Mutating a minibinder against a YkoF domain protein

The target is the thiamin/hydroxymethyl pyrimidine-binding YkoF putative domain-containing protein from Cryomorphaceae, or possibly one domain of it.

Target sequence: MEITLEISMYPLREDYEVQILNFISKLENNPDFTLHVNALSTQIQGDQKVIMDAVNKAIAEVYKSGIKATFVMKVLPGGIDLAYEHNA

Starting minibinder sequence: SDELTLKVRVGDDEVEVKISQPEDGLVIVEVEVDLDKLTRSDKYKIVFKILKAVRDNFGDNQIVVIIFTLIDKNGNKFRHVDPILLPPSEDSR

Predicted starting complex, target first:
Amino acid sequence: MEITLEISMYPLREDYEVQILNFISKLENNPDFTLHVNALSTQIQGDQKVIMDAVNKAIAEVYKSGIKATFVMKVLPGGIDLAYEHNA
Amino acid sequence: SDELTLKVRVGDDEVEVKISQPEDGLVIVEVEVDLDKLTRSDKYKIVFKILKAVRDNFGDNQIVVIIFTLIDKNGNKFRHVDPILLPPSEDSR
């Protein structure tokens, strides 16, 4: 099933930006889904199982590295235009 | 209820953040930002400062609801809401 997932990572530590960029990098350059990043969050569109497996693995790697963070996920069944920008 | 105002420097600007706790375990945060000026790094900085202030003033184990009011270049207002489970402090015992 196609989904759109919005995900944000919030580490409570001084090097939060490095940790967030490292997390996003685990999901970048995957040919099996589309990834878009804006100022608010990371948005991922594609097959539900493929996306959730990749996200679960990335979150588990953060946990195993000893980094404490909270993740906020919003799931929309179906697709939306991730490239849309408000120009007017 | 306890209320706080926090100011966060974002580039050359200063963003005012209003923090309140209507009940134990729940913190409401309101912040207004220009969408055209907001960068990913700015958002991360704002949220980090919020979560640190919430922990310092209200302790661990909070649900933090951050309500961003985003203003575009035409003056239109949009809401982005993040309900955040406050992560444990690295310094907690």

All structures and outcomes here come from computation, and none has been measured in an experiment.

Round 1 applies F48L/K73E to the starting design, our first baseline. Computed binding goes down, and the mutations are dropped. In the baseline, F48 on the binder's first helix lies against target L12, R13, E14 and Y16, while binder loop residue K73 has no lasting contact. Leucine may be too small to cover that patch, but the mutant cannot be placed reliably on the target, and either mutation could be responsible.

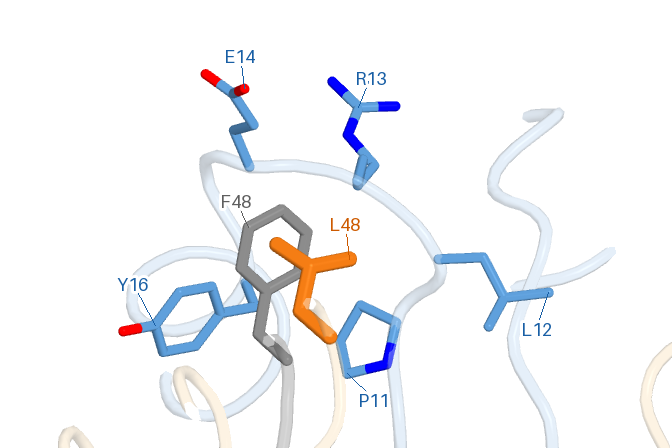
F48L beside target L12, R13, E14 and Y16, with the old side chain gray, the new one orange and target residues blue. These views use one predicted model apiece and draw its polar contacts as dashes; only those that persist from model to model count as bonds in the text.

Round 2 tries L70K/I84H, which is inferior by the score and is set aside. Both are hydrophobic strand positions of the binder: L70 meets target L40, and I84 meets target Y10. Charged or polar groups would plausibly be costly to bury there, although the modelled complex is too uncertain to show what they do.

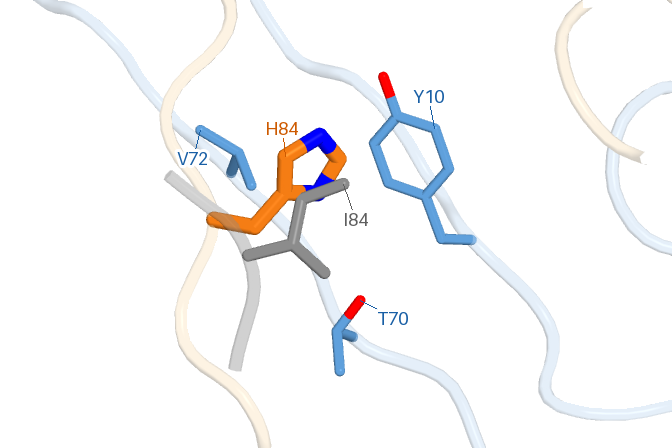
I84H with target Y10, T70 and V72.

Round 3 makes two loop mutations, T39V/N74K. The predicted effect is about neutral, so the baseline stands. Binder residue 39 only grazes target A39 as either threonine or valine, and K74 gives up the faint contact that N74 has with target A88. A hydrogen bond from binder S41 to target E17 also disappears, with no evident net cost.

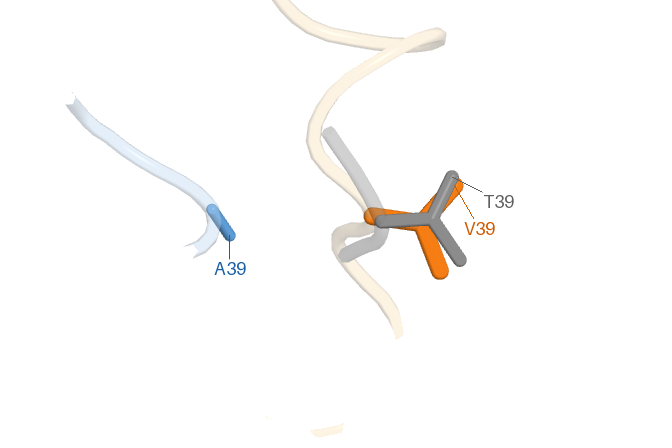
T39V next to target A39.

Round 4 introduces F48Y/E90D. Computed binding goes up sharply, and this design becomes the baseline. Binder Y48 keeps an aromatic ring against target L12, R13, E14 and Y16. In the binder's terminal loop, E90 only skims the target, whereas the shorter D90 rests against target R13 and forms a salt bridge with it. That charge pair is a plausible source of the gain, but the tyrosine hydroxyl arrives with it, so neither can take sole credit.

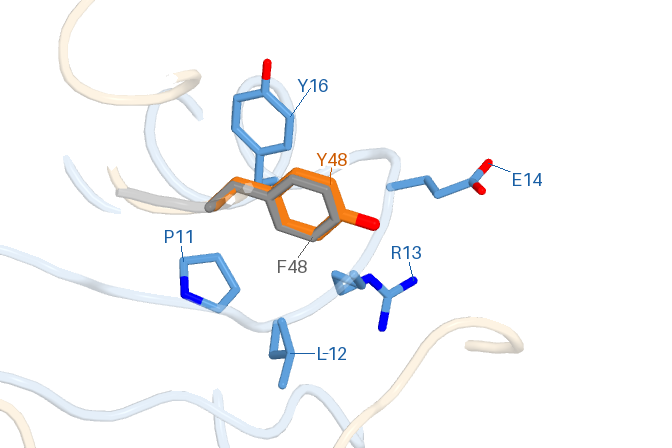
F48Y among target P11, L12, R13, E14 and Y16.

Round 5 tests R40K/D82F, and the predicted effect is strongly negative. Neither mutation is kept. On the binder's fifth strand, D82 hydrogen bonds to target Y10 and forms a salt bridge with target K74. Phenylalanine still touches Y10 but can make neither polar interaction, which probably explains much of the loss. The helix suffers too: binder K40 reaches target A39 but no longer V37, and the bond from binder S41 to target E17 is gone.

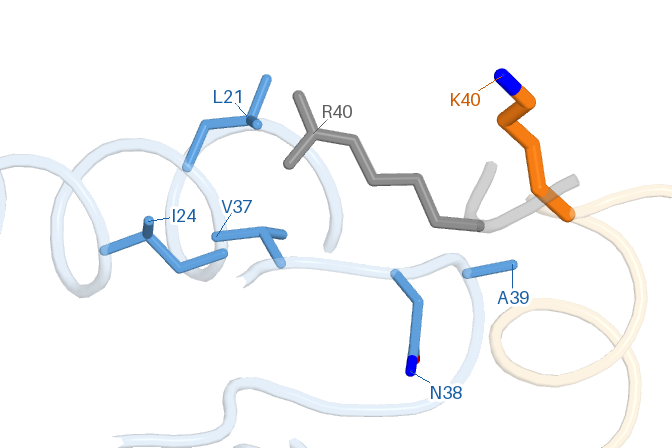
R40K near target V37, N38 and A39.

Round 6 combines S41M/Y48F. The design is far inferior by the score and is discarded. Binder M41 leans on target E17 and L21 but cannot replace serine's hydrogen bond to E17. Binder F48 keeps target R13, E14 and Y16 while losing L12, as does binder R55. A polar group may be valuable at either mutated position, though this pair does not tell us which.

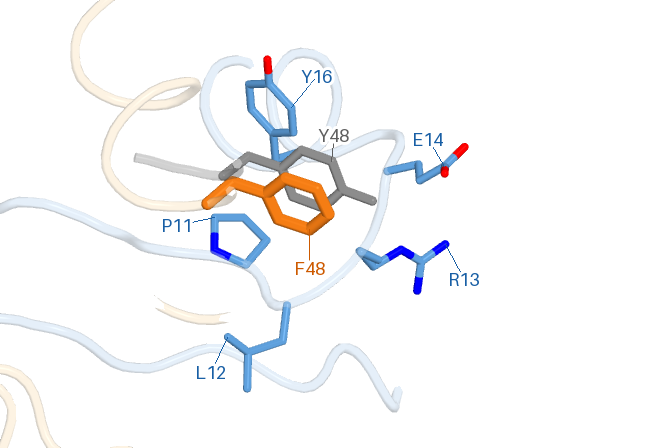
Y48F alongside target L12, R13, E14 and Y16.

Round 7 changes two helix neighbors, R40L/S41H. Computed binding goes up, and both mutations enter the baseline. Binder L40 covers target V37 and A39 as arginine did, offering these nonpolar residues an uncharged partner. Binder H41 preserves the hydrogen bond to target E17 and also lays its ring against that side chain. It thus combines what serine and methionine each offered, which may help, although its share cannot be separated from leucine's.

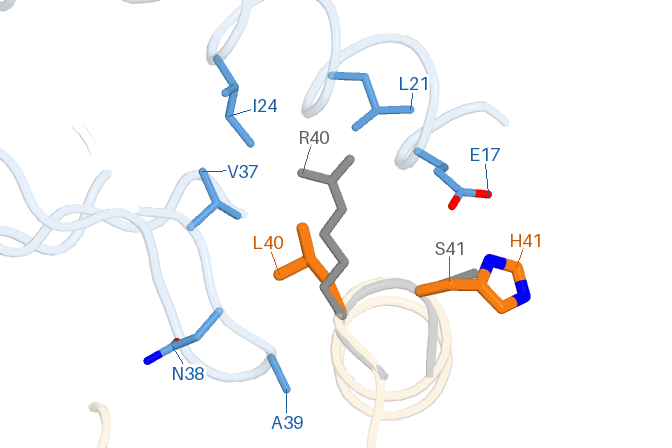
R40L/S41H with target E17, L21, V37 and A39.

Round 8 makes the single mutation L38F. Its predicted effect is negative, so leucine stays. From a binder loop, L38 fits against target A39, which the larger phenylalanine hardly reaches. Binder L40 and K43 gain some contacts, but binder H80 loses a hydrogen bond to target E6. The rigid ring seems to fit less well and may shift how the binder sits.

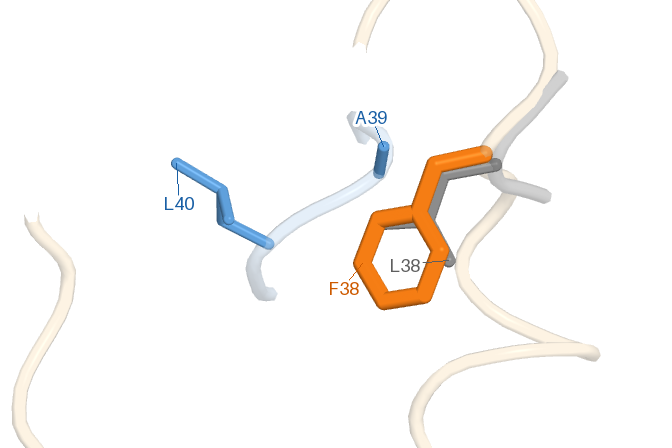
L38F beside target A39 and L40.

Round 9 reverses a charge on the binder's second strand with E23K. Computed binding is essentially unchanged, and the mutation is not carried forward. Neither side chain has a stable contact with the target. A backbone hydrogen bond appears between binder D90 and target L12, without a clear benefit.

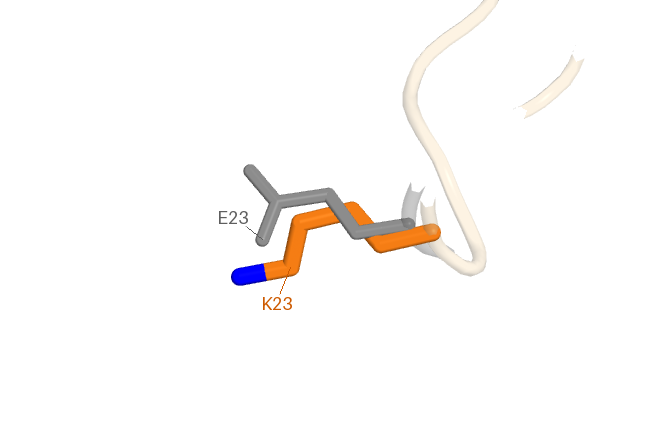
E23K, with no target residue close enough to draw.

Round 10 applies L38F/P88G. Computed binding goes down steeply, leaving the baseline as it is. Binder F38 again makes only glancing contact, and G88 loses proline's contact with target K68. Since the drop is larger than for L38F alone, P88G probably adds a penalty, perhaps because glycine both removes contact surface and loosens the loop.

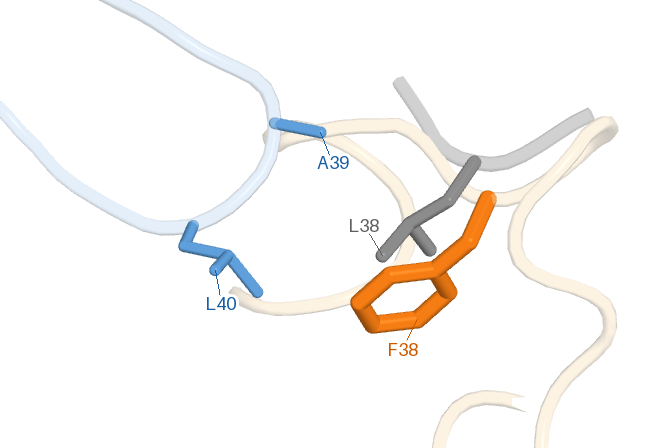
L38F shown with target A39 and L40.

Round 11 places K43E/L51S in the binder's helix. The result is far inferior by the score and is rejected. Binder K43 donates hydrogen bonds to target Y10 and to the backbone of target L40, a role glutamate cannot fill. Binder L51 only brushes target Y10 and L12, but may support the binder's own fold. The mutant has no dependable modelled placement, so both explanations are inferences from the old contacts.

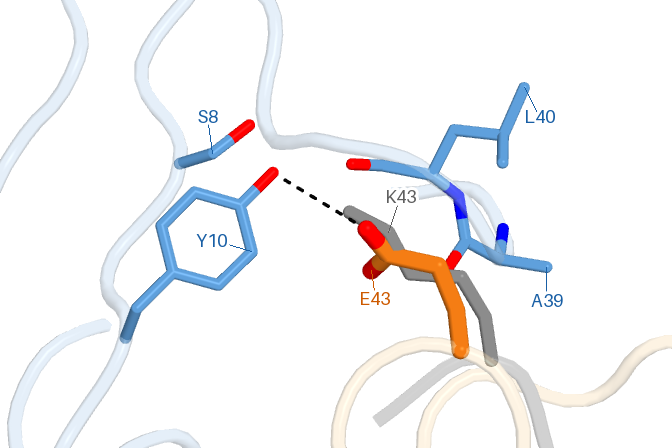
K43E amid target S8, Y10, A39 and L40.

Round 12 tries P22V on the binder's second strand. The predicted effect is positive, and V22 joins the baseline. Neither residue holds a contact with the target. The backbone bond between binder D90 and target L12 appears again, but it brought no gain in round 9, so the contacts do not explain this result. Valine generally suits a strand better than proline and may steady the fold.

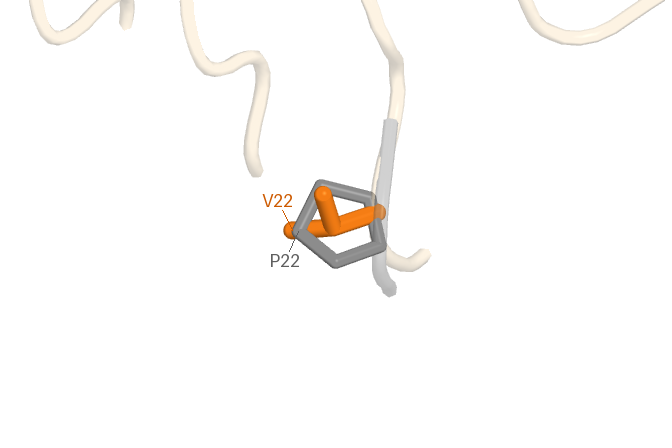
P22V, with no target residue within drawing range.

Round 13 pairs V47M/H80R. Computed binding goes down, and the pair is dropped. Binder helix residue 47 meets target Y10 either way. On the fifth strand, R80 turns histidine's hydrogen bond with target E6 into a salt bridge, but also brings positive charge close to target K74. Binder V81 loses its backbone bond to that same lysine. Repulsion may outweigh the new attraction, though the bulkier M47 could also contribute.

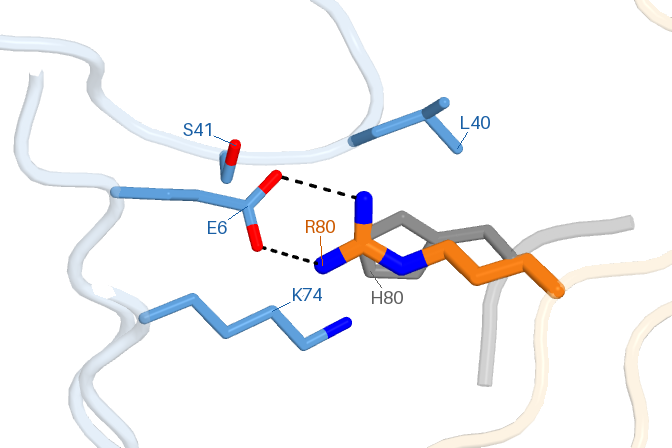
H80R with target E6, L40, S41 and K74.

Round 14 adds two acids to the helix, H41E/K45D. The predicted effect is large and negative, so the baseline holds. Where binder H41 hydrogen bonds to target E17, E41 sets one negative charge beside another, a likely source of the penalty. Binder D45 gains a hydrogen bond to target Y16, which K45 scarcely touches, but this does not rescue the pair.

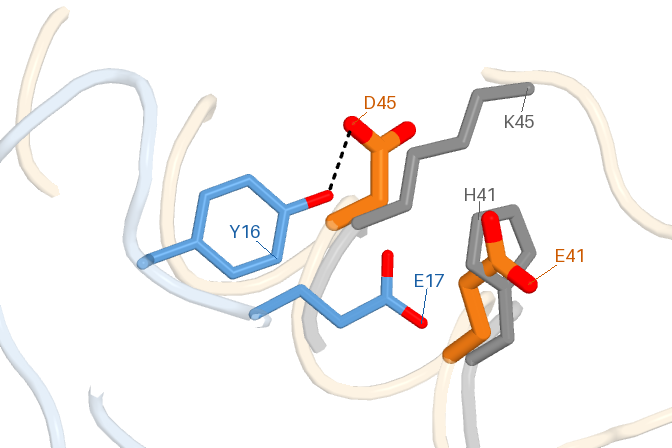
H41E/K45D next to target Y16 and E17.

Round 15 makes the strand mutations I66V/H80Y. The design is superior by the score and becomes the baseline. Binder Y80 keeps the hydrogen bond to target E6 and the contact with target L40, and adds packing against E6 without arginine's charge. Binder K43 and Y44 now also engage target S8. Binder residue 66 has no persistent target contact in either form, so tyrosine is the likelier cause, although it is not tested alone.

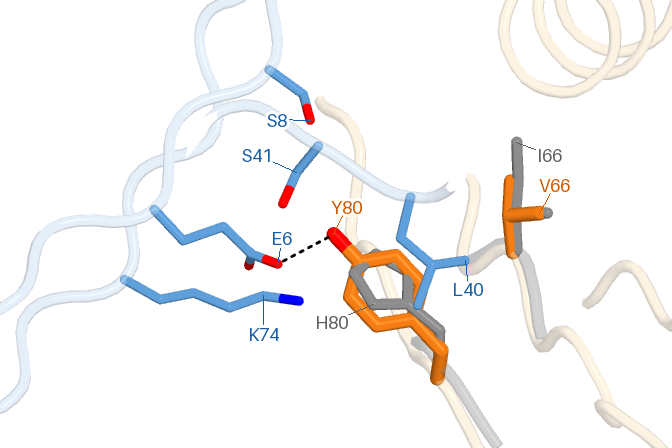
I66V/H80Y with target E6, S8, L40 and K74.

Round 16 tests L40Y in the binder's helix. Computed binding goes down, and leucine is retained. In this baseline, binder L40 nestles against target A39, L40 and S41. Tyrosine keeps A39 but reaches toward target L21 and V37 instead of the other two. Meanwhile, binder Y44 loses its hydrogen bond to the backbone of target M9, and binder D82 loses contact with target V72. The larger ring may be nudging the binder out of position.

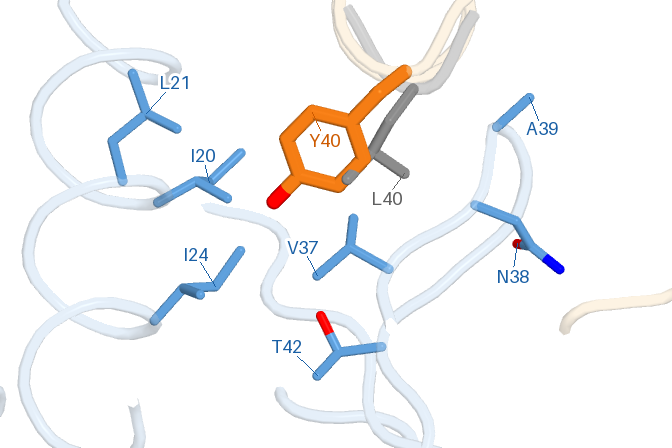
Binder mutation L40Y near target L21, V37 and A39.

The best design overall comes from round 15. It carries P22V/R40L/S41H/F48Y/I66V/H80Y/E90D, is far superior to the start by the score, and has a confidently predicted interface.

Final sequence: SDELTLKVRVGDDEVEVKISQVEDGLVIVEVEVDLDKLTLHDKYKIVYKILKAVRDNFGDNQIVVVIFTLIDKNGNKFRYVDPILLPPSDDSR

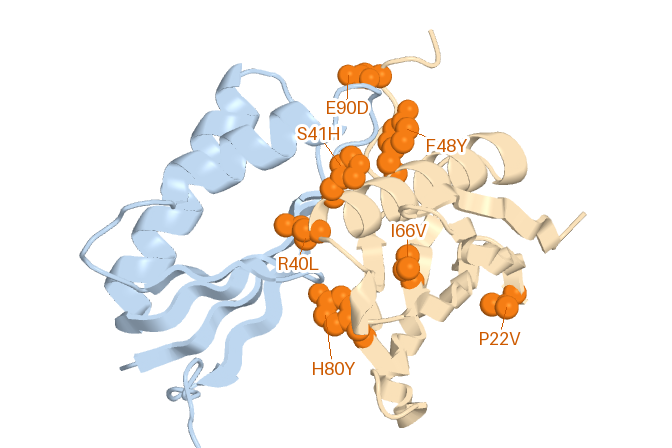
The whole final complex, with the target pale blue, the binder pale orange and side chains that differ from the start as orange spheres.

The predictions favor a binder that surrounds target Y10 with a helix and a strand. On the helix, they favor leucine at 40, a hydrogen bond donor such as histidine at 41 for target E17, and lysine at 43 for target S8, Y10 and the L40 backbone. Binder Y44 and V47 cover target Y10, and an aromatic ring at 48, tyrosine in the best design, spans target L12, R13, E14 and Y16.

On the strand, they favor tyrosine at 80 for target E6 and aspartate at 82 for target Y10 and K74, with backbone bonds from binder V81 and L85 to target K74 and T70. Nonpolar residues at binder 38, 70 and 84 complete the surface. Away from it, valine is preferred to proline at 22. Binder D90 arrives with a large predicted gain, but ends up against target K68 without its earlier salt bridge.

The predictions disfavor phenylalanine at binder 38 and tyrosine at 40. Less certainly, because these mutations come in pairs, they also argue against like charges beside target E17 or K74, removing the polar bonds of binder K43 or D82, polar replacements at 70 and 84, and glycine at 88.